# Tuning a nanobody against an Mrr domain protein, swap by swap

The target was a type IV restriction endonuclease Mrr domain-containing protein, possibly just one domain of it: MTGYEFEHFLKTLFGKMGYRVEHTKLSGDQGADLIISKLGEKIVVQAKRQSAKINNKAIQQAVAAVKHYGADRGMVVTNSQFTRSAVELANSNNIELLNRSELQKLIGKYF

The starting binder was a nanobody (VHH): DVQLQASGGGSVQAGGSLRLSCVASQNIFKIPQMGWYRQVPGSQRERVALIKTLAINYAGSVEGRFTISRDNAKNSIYLQMNNLKPEDSAVYYCRADRKGPYWGQGTQVTVSS

Computed backbone of the complex, before any changes:
């Protein structure tokens, strides 16, 4: 599954969960791949498909995207794991993290 | 700044149930991560359960027995604890992660054999 296919898969997943989902015009270029909204809350989502753990750069990109898109908060979703420093930075910056095992459980629930 | 008020602790015999509540001072809809932790004297606080927008995680020792839930209308999270064991005895704390961690005051759970 390519990064492009991963983003489209996530769009479908979030749609099944009742979110309104938009792709950003320039995938990853503004620090977000999707914008999801539900119940008056707007969340920017960065999708990361890679074997290596997700580091602080992805969190910093999500923080910037929150500001750029005027979102309420950010999210980073990966089919991998996060470094400890990435987790700490996310917690300090109102960024929600979804790792491989959490994503797999969510897939099992909606597919 | 988030203030958290935990309640619902008490004493129960092994096999019993308790339900913990944690009320937040702010709208929890906007809090990405909340959870329950527990601590026995002389040990570190250990994570029991986390609830996020899209995920719920449990410690292996409580999975299948404990259920975390969230009620946005009441600004509360809950921990339903079933089939309690003496090793579940601890002070239980709720936590919210919103631009830093915020902790509630603990509530004591005591499970006797």
């Amino acid at each position: 599954m390519t990064g492009y296919e991963f983003e489209h898969f996530l769009k479908t997943l979030f749609g099944k969960m009742g979110y309104r989902v938009e792709h950003t015009k320039l995938s990853g270029d503004q620090g977000a791949d999707l914008i999801i909204s539900k119940l008056g809350e707007k969340i920017v989502v960065q999708a990361k498909r890679q074997s290596a753990k997700i580091n602080n750069k992805a969190i910093q990109q999500a923080v910037a995207a929150v500001k750029h898109y005027g979102a309420d908060r950010g999210m980073v979703v990966t089919n991998s794991q996060f470094t400890r420093s990435a987790v700490e930075l996310a917690n300090s910056n109102n960024i929600e993290l979804l790792n491989r095992s959490e994503l797999q459980k969510l897939i099992g629930k909606y597919f | 700044d988030v203030q958290l008020q935990a309640s619902g602790g008490g004493s129960v015999q092994a096999g019993g149930s308790l339900r913990l509540s944690c009320v937040a001072s702010q709208n929890i809809f906007k809090i990405p991560q909340m959870g329950w932790y527990r601590q026995v004297p002389g040990s570190q606080r250990e994570r029991v359960a986390l609830i996020k927008t899209l995920a719920i995680n449990y410690a292996g020792s409580v999975e299948g027995r404990f259920t975390i839930s969230r009620d946005n209308a009441k600004n509360s999270i809950y921990l339903q604890m079933n089939n309690l064991k003496p090793e579940d005895s601890a002070v239980y704390y709720c936590r919210a992660d919103r631009k830093g961690p915020y902790w509630g005051q603990g509530t004591q759970v005591t499970v006797s054999s």

The site combined helices, strands and loops. The binder's CDR2 reached a hydrophobic patch around target F14, M17 and M75, with charged R73, E96 and E102 nearby. CDR1 lay against target L39, E41, N94 and E96, while CDR3 met target N91 and N94.

Every structure and binding outcome here is a prediction, with no measured affinity behind it. Residues are numbered sequentially along each chain, not by an antibody scheme. Swaps were always in the binder, and each trial was compared with the parent, the best design up to that point.

## Trial 1: K99→Y

K99→Y seemed to enhance predicted affinity. In CDR3, the lysine had rested against target N94 alone, whereas the tyrosine also reached target N93. A flat ring can cover asparagine side chains more broadly than a flexible lysine, which may explain the gain. Y99 was carried forward.

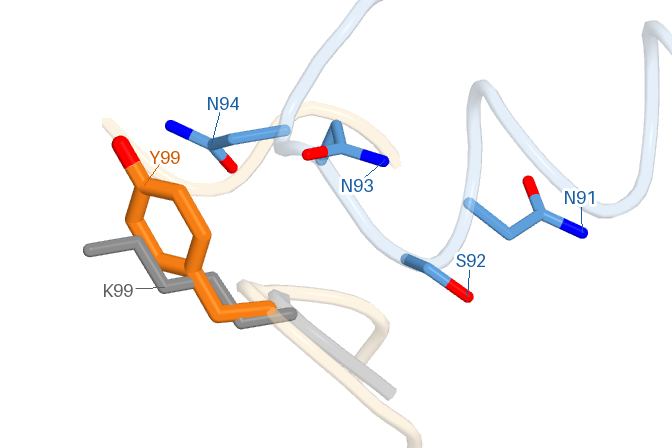
K99→Y beside target N91, S92, N93 and N94, with the old side chain in gray, the new one in orange and target residues in blue. Only one of the repeated predictions is pictured each time, with dashes for its possible hydrogen bonds; only those that persist from model to model count as bonds in the text.

## Trial 2: K52→R

When K52→R was introduced, the predicted complex was much weaker. The CDR2 lysine had touched target E96, hydrogen-bonded to the backbone of target L97 and formed a salt bridge with target E102. The variant had no reliable pose to inspect. Arginine keeps the charge, but its broader tip may not have suited this spot. K52 stayed.

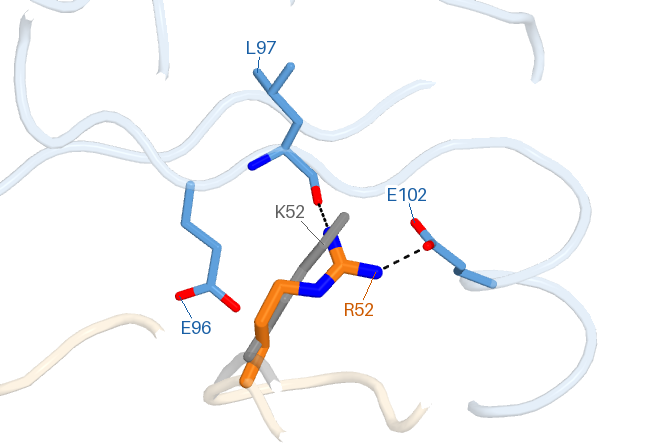
K52→R with target E96, L97 and E102.

## Trial 3: F29→K and P101→Y

Together, F29→K and P101→Y probably boosted affinity, per the model. In CDR1, phenylalanine had leaned on target L39 and E41, which lysine only grazed. In CDR3, tyrosine settled against target N91, where proline had made no lasting contact.

Binder Y99 also gained a backbone hydrogen bond with target N91, and binder L54 reached target Y19, though binder K52 lost touch with target E96. A better-seated CDR3 is a plausible explanation, but neither swap was tested alone. Both were kept.

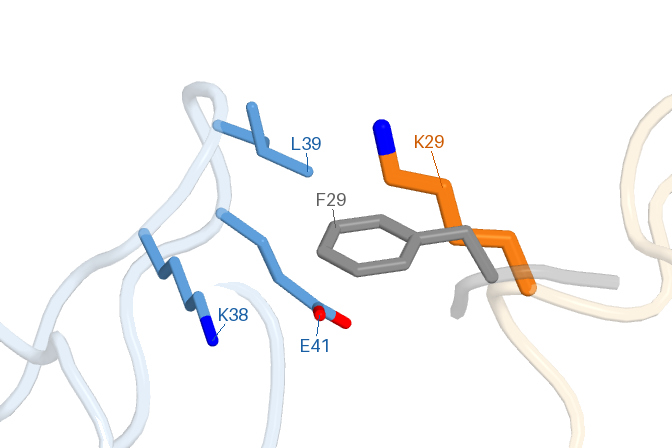
F29→K near target K38, L39 and E41.

## Trial 4: P32→L and G100→I

P32→L with G100→I destabilized the modelled complex. Leucine kept the CDR1 proline's contacts with target N94 and E96 and added I95. Isoleucine, like glycine, scarcely met target N91. Binder K52 regained target E96, but binder Y99 lost its backbone bond with target N91. Replacing either proline or glycine changes the shapes a loop can take, so either swap could have been responsible. Both were dropped.

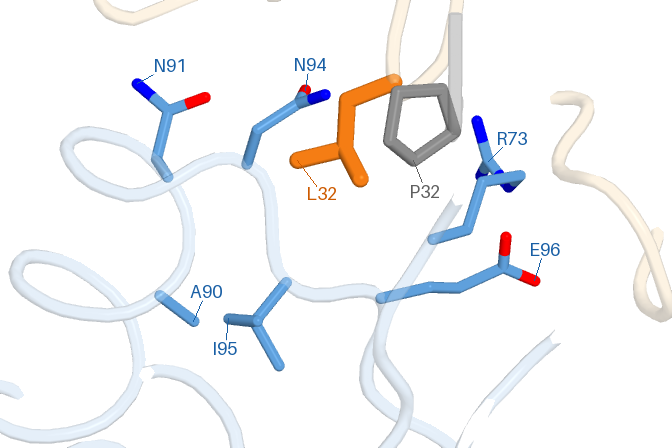
P32→L among target R73, N91, N94, I95 and E96.

## Trial 5: D97→H

D97→H seemed to diminish predicted affinity sharply. The CDR3 aspartate had only brushed target N91 and N94, while histidine lay against N91 and hydrogen-bonded to its backbone. Binder Y101 traded packing on that residue for a hydrogen bond, binder Y99 lost its backbone bond to it, and binder P32 shifted from target E96 to R73. Aspartate may have supported the loop's shape despite making so little contact. It stayed.

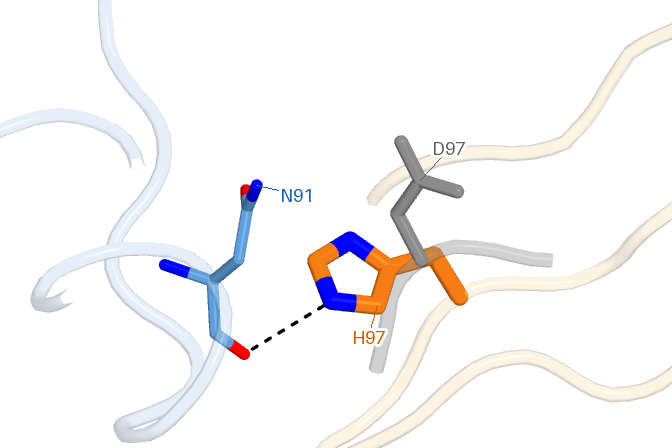
D97→H next to target N91.

## Trial 6: N57→I and D97→Y

With N57→I and D97→Y in place, the predicted complex was far weaker. Isoleucine could not offer the hydrogen bond that the CDR2 asparagine had made to target E102, and tyrosine put another ring where histidine had just fared badly. No trustworthy pose emerged, so the cause remained open. Neither swap was kept.

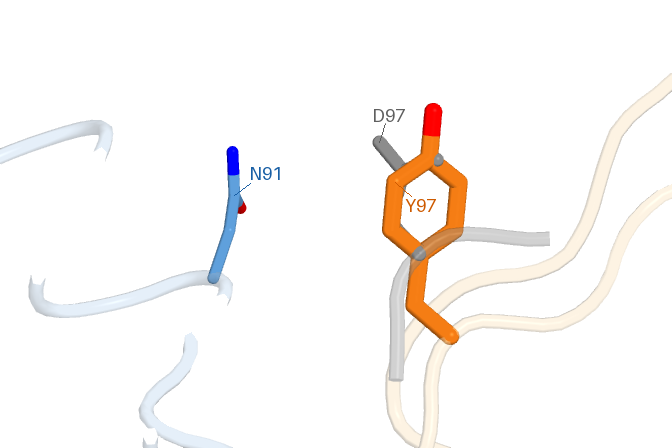
D97→Y next to target N91.

## Trial 7: L54→F

Per the model, L54→F probably boosted affinity for the target. The CDR2 leucine had sat among target F14, M17, Y19, M75, L98 and L106. Phenylalanine kept all of these, extended to target I43 and made a backbone hydrogen bond to target E96, which binder K52 also touched again. The larger ring likely filled this hydrophobic pocket more completely. F54 joined the parent.

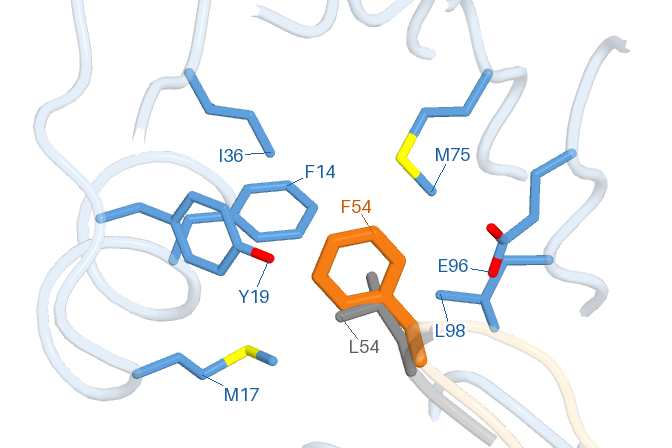
L54→F among target F14, M17, Y19, I36, M75, E96 and L98.

## Trial 8: A55→Y

A55→Y strongly destabilized the modelled complex. Alanine had fitted against target E102, and tyrosine reached on to target K105. However, neighboring binder F54 lost both its backbone bond to target E96 and its contact with target L98, while binder N57 lost its bond to target E102. The added bulk probably pushed CDR2 out of place, and A55 was retained.

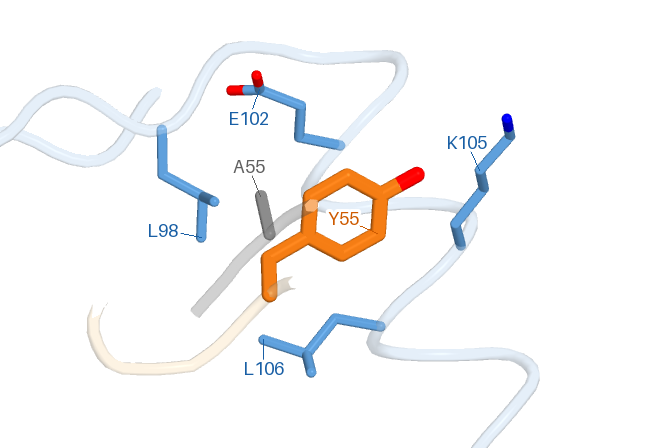
A55→Y beside target L98, E102, K105 and L106.

## Trial 9: K52→R and N57→L

K52→R with N57→L seemed to cut predicted affinity severely. Arginine preserved the salt bridge with target E102 and the contact with target E96, but not lysine's bond to the backbone of target L97. Leucine hardly reached target E102, to which asparagine had hydrogen-bonded, and binder F54 slipped off target L98. K52→R had already been costly alone, so leucine's share was unclear. The parent stood.

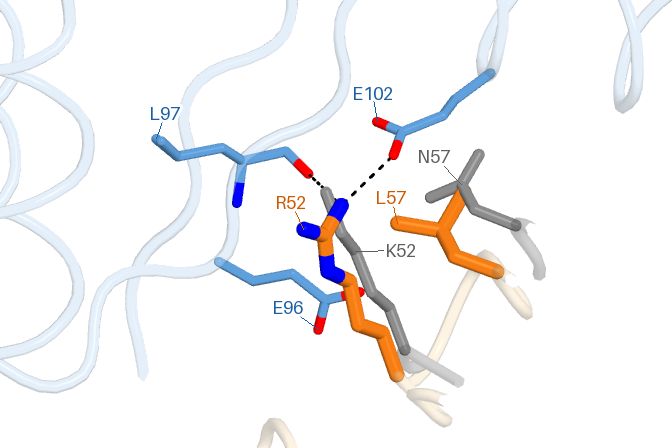
K52→R and N57→L with target E96, L97 and E102.

## Trial 10: F54→L and Y99→R

When F54→L and Y99→R were introduced, the predicted complex was much weaker. Leucine gave up the ring's contacts with target I43 and L106. Arginine kept the backbone bond with target N91 but lay against S92 instead of N93 and N94. Undoing trial 7 likely explained part of the loss, and removing the CDR3 ring may have added to it. Both swaps were discarded.

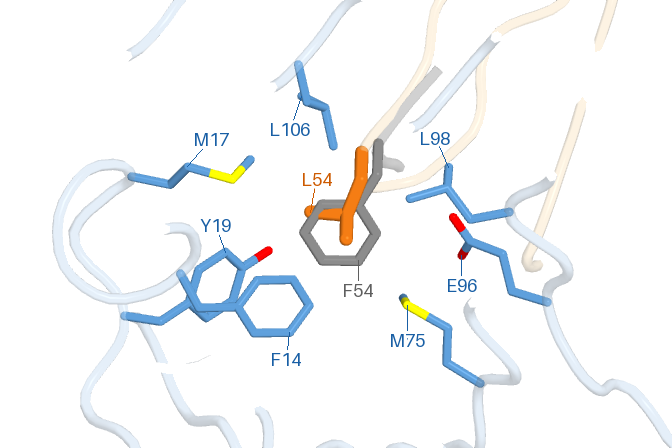
F54→L among target F14, M17, Y19, M75, E96, L98 and L106.

## Trial 11: N57→S

Per the model, N57→S probably lowered affinity. Asparagine had both touched and hydrogen-bonded to target E102. Serine is also polar, but it barely made contact, apparently being too short. A new backbone bond from binder G100 to target N91 did not make up the difference, and N57 remained.

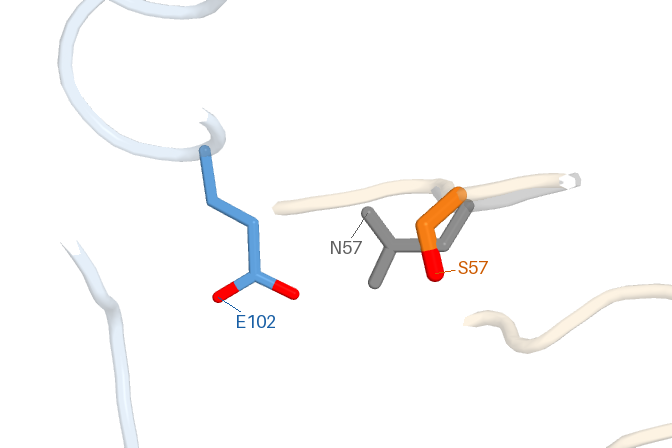
N57→S facing target E102.

## Trial 12: Y101→F

Y101→F destabilized the modelled complex. Both rings rested on target N91, and binder Q33 gained a hydrogen bond to it, but binder Y99 lost its backbone bond there. The tyrosine hydroxyl had shown no bond to the target in this parent, so any benefit may have been indirect, through the positioning of CDR3. Y101 stayed.

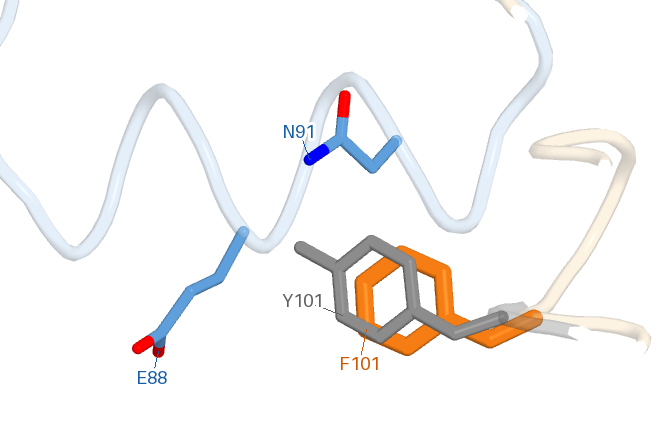
Y101→F near target E88 and N91.

## Trial 13: P32→H and R98→Y

P32→H with R98→Y seemed to enhance predicted affinity. In this parent, proline had touched only target N94. Histidine lay against target N91, N94, I95 and E96 and hydrogen-bonded to N91 and the I95 backbone, while its own backbone bonded to N94. In CDR3, tyrosine rested on target N94, which arginine had merely skimmed.

Elsewhere, binder K29 and G100 gained backbone bonds to target R73 and N91 respectively, and binder F54 reached target I36. A ring that can both pack and hydrogen-bond plausibly suited this polar stretch, though the credit belonged to the pair. Both swaps were carried forward.

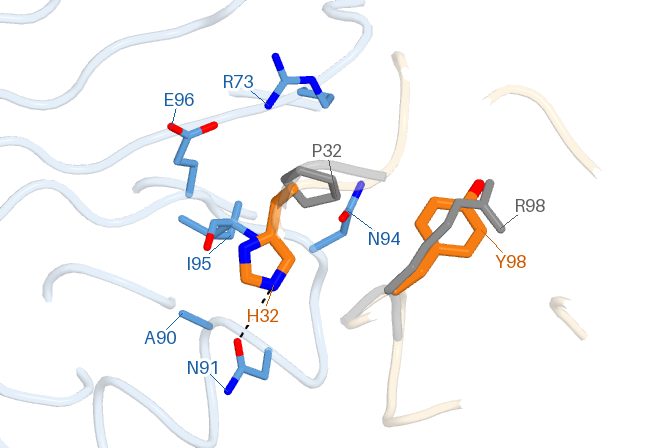
P32→H and R98→Y with target R73, N91, N94, I95 and E96.

## Trial 14: T53→K and Y101→M

Once T53→K and Y101→M were introduced, the predicted complex was far weaker. The CDR2 threonine had hydrogen-bonded to target R73 and E96, and the tyrosine had by now added a hydrogen bond to its packing on target N91. No dependable pose was found. Lysine might have been repelled by target R73, and methionine lacks both ring and hydroxyl, but these effects could not be separated. Neither swap survived.

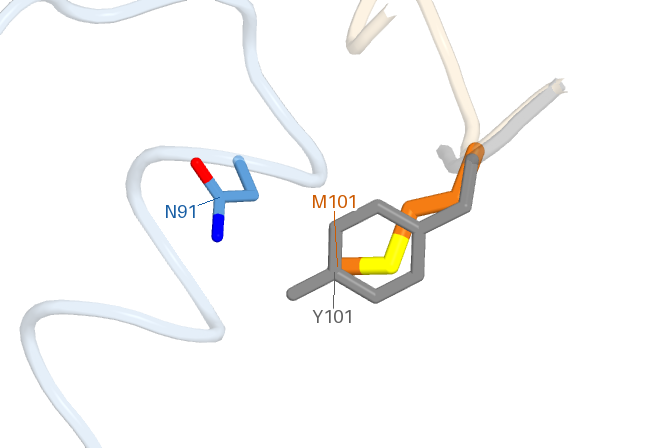
Y101→M beside target N91, with the variant laid onto the parent's pose.

## Trial 15: H32→Y

Per the model, H32→Y probably lowered affinity. Tyrosine still touched target N94, I95 and E96, but lost target N91 and all of histidine's hydrogen bonds. Binder K29 let go of target E41 and R73, and binder F54 traded target I36 for packing on E96. Histidine's smaller, nitrogen-bearing ring appeared to match the site better, and it was retained.

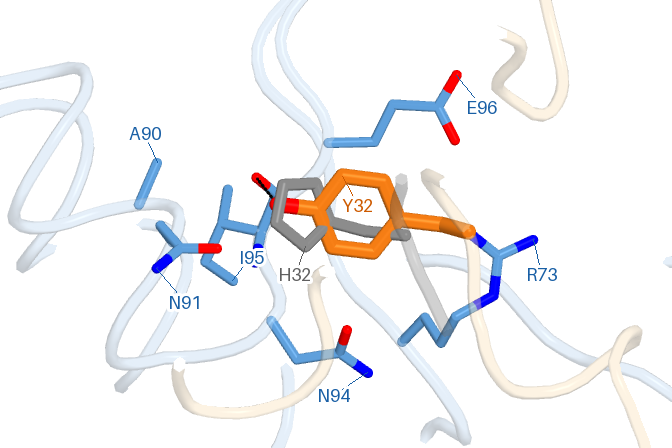
H32→Y among target R73, N91, N94, I95 and E96.

## Trial 16: Y99→G

Y99→G destabilized the modelled complex. Glycine preserved the backbone bond with target N91 but had no side chain to cover N93 and N94. Binder H32 and G100 also lost bonds to the target backbone, and binder F54 lost target I36. As in trial 1, the ring's packing seemed to matter. Y99 stayed.

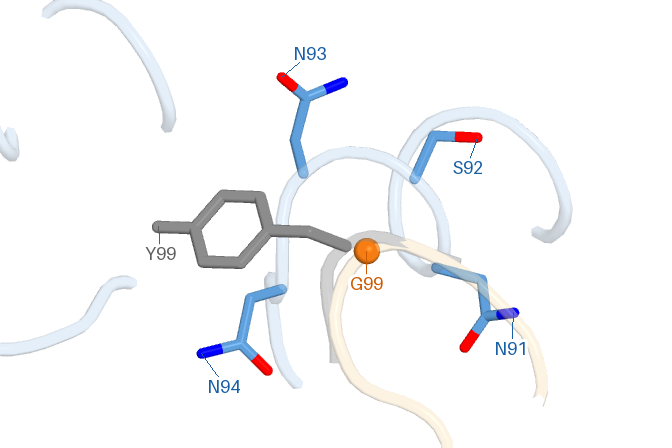
Y99→G beside target N91, S92, N93 and N94.

## Trial 17: T53→P

T53→P seemed to diminish predicted affinity greatly. Threonine had bonded to target R73 and E96 through its side chain and to E96 through its backbone. Proline, with neither a hydroxyl nor a backbone NH, only rested against them. Binder K29 also lost its bond to target R73, and binder F54 traded target I36 for packing on E96. The missing hydrogen bonds were the likely cause, and T53 was kept.

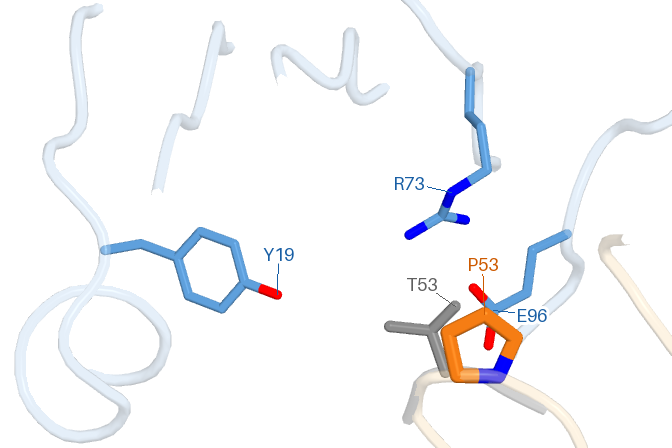
T53→P with target Y19, R73 and E96.

## Trial 18: K30→H

When K30→H was introduced, the predicted complex was about as stable as before. This CDR1 position kept its backbone bond to target N94, and histidine added contacts with target E41 and D72, including a hydrogen bond to E41. Binder K29 exchanged its bond to target R73 for one to the backbone of target L39. The extra contacts brought no clear benefit, so K30 stayed.

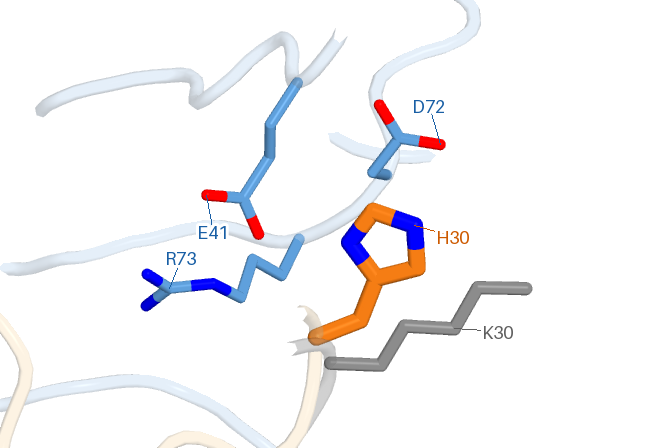
K30→H near target E41, D72 and R73.

## Trial 19: N57→K

Per the model, N57→K probably lowered affinity. Lysine replaced asparagine's hydrogen bond to target E102 with packing and a salt bridge, while binder F54 lost target I43. Binder K52 already paired with that glutamate, so a second long, positive side chain may have added little while disturbing CDR2. N57 was retained.

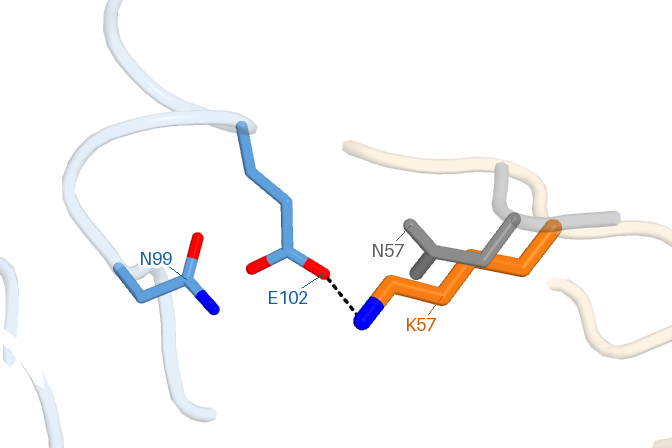
N57→K beside target N99 and E102.

## The final design

The best design came from trial 13 and carried F29→K, P32→H, L54→F, R98→Y, K99→Y and P101→Y. It was predicted to bind far better than the start, with a confidently modelled interface.

Its sequence was: DVQLQASGGGSVQAGGSLRLSCVASQNIKKIHQMGWYRQVPGSQRERVALIKTFAINYAGSVEGRFTISRDNAKNSIYLQMNNLKPEDSAVYYCRADYYGYYWGQGTQVTVSS

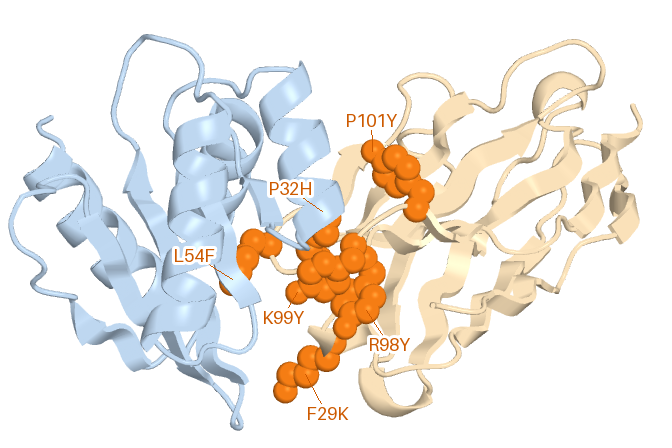
The whole final complex, with the target in pale blue, the binder in pale orange and side chains that differ from the start as orange spheres.

## What this target wants

The predictions favored a hydrophobic anchor with well-fitted polar neighbors. At binder position 54, phenylalanine did better than leucine in the pocket lined by target F14, M17, Y19, I36, I43, M75, L98 and L106. Around it, CDR2 did best unchanged: K52 for target E102 and the L97 backbone, T53 for target R73 and E96, a small A55, and N57 as a neutral hydrogen-bonding partner for target E102.

Along the target's stretch from N91 to E96, the predictions favored polar rings on the binder: histidine over tyrosine at 32, and tyrosine at 99 and 101. Binder Y98 and K29 arrived only in paired swaps, so their own value remained uncertain, while position 30 accepted lysine or histidine.

The changes to avoid, by these predictions, were arginine at binder position 52, proline at 53, bulk at 55, and replacing N57 or the barely contacting D97. New contacts were not enough when they came at the expense of the binder's backbone bonds to target N91 and E96, or of its anchor's fit in the pocket.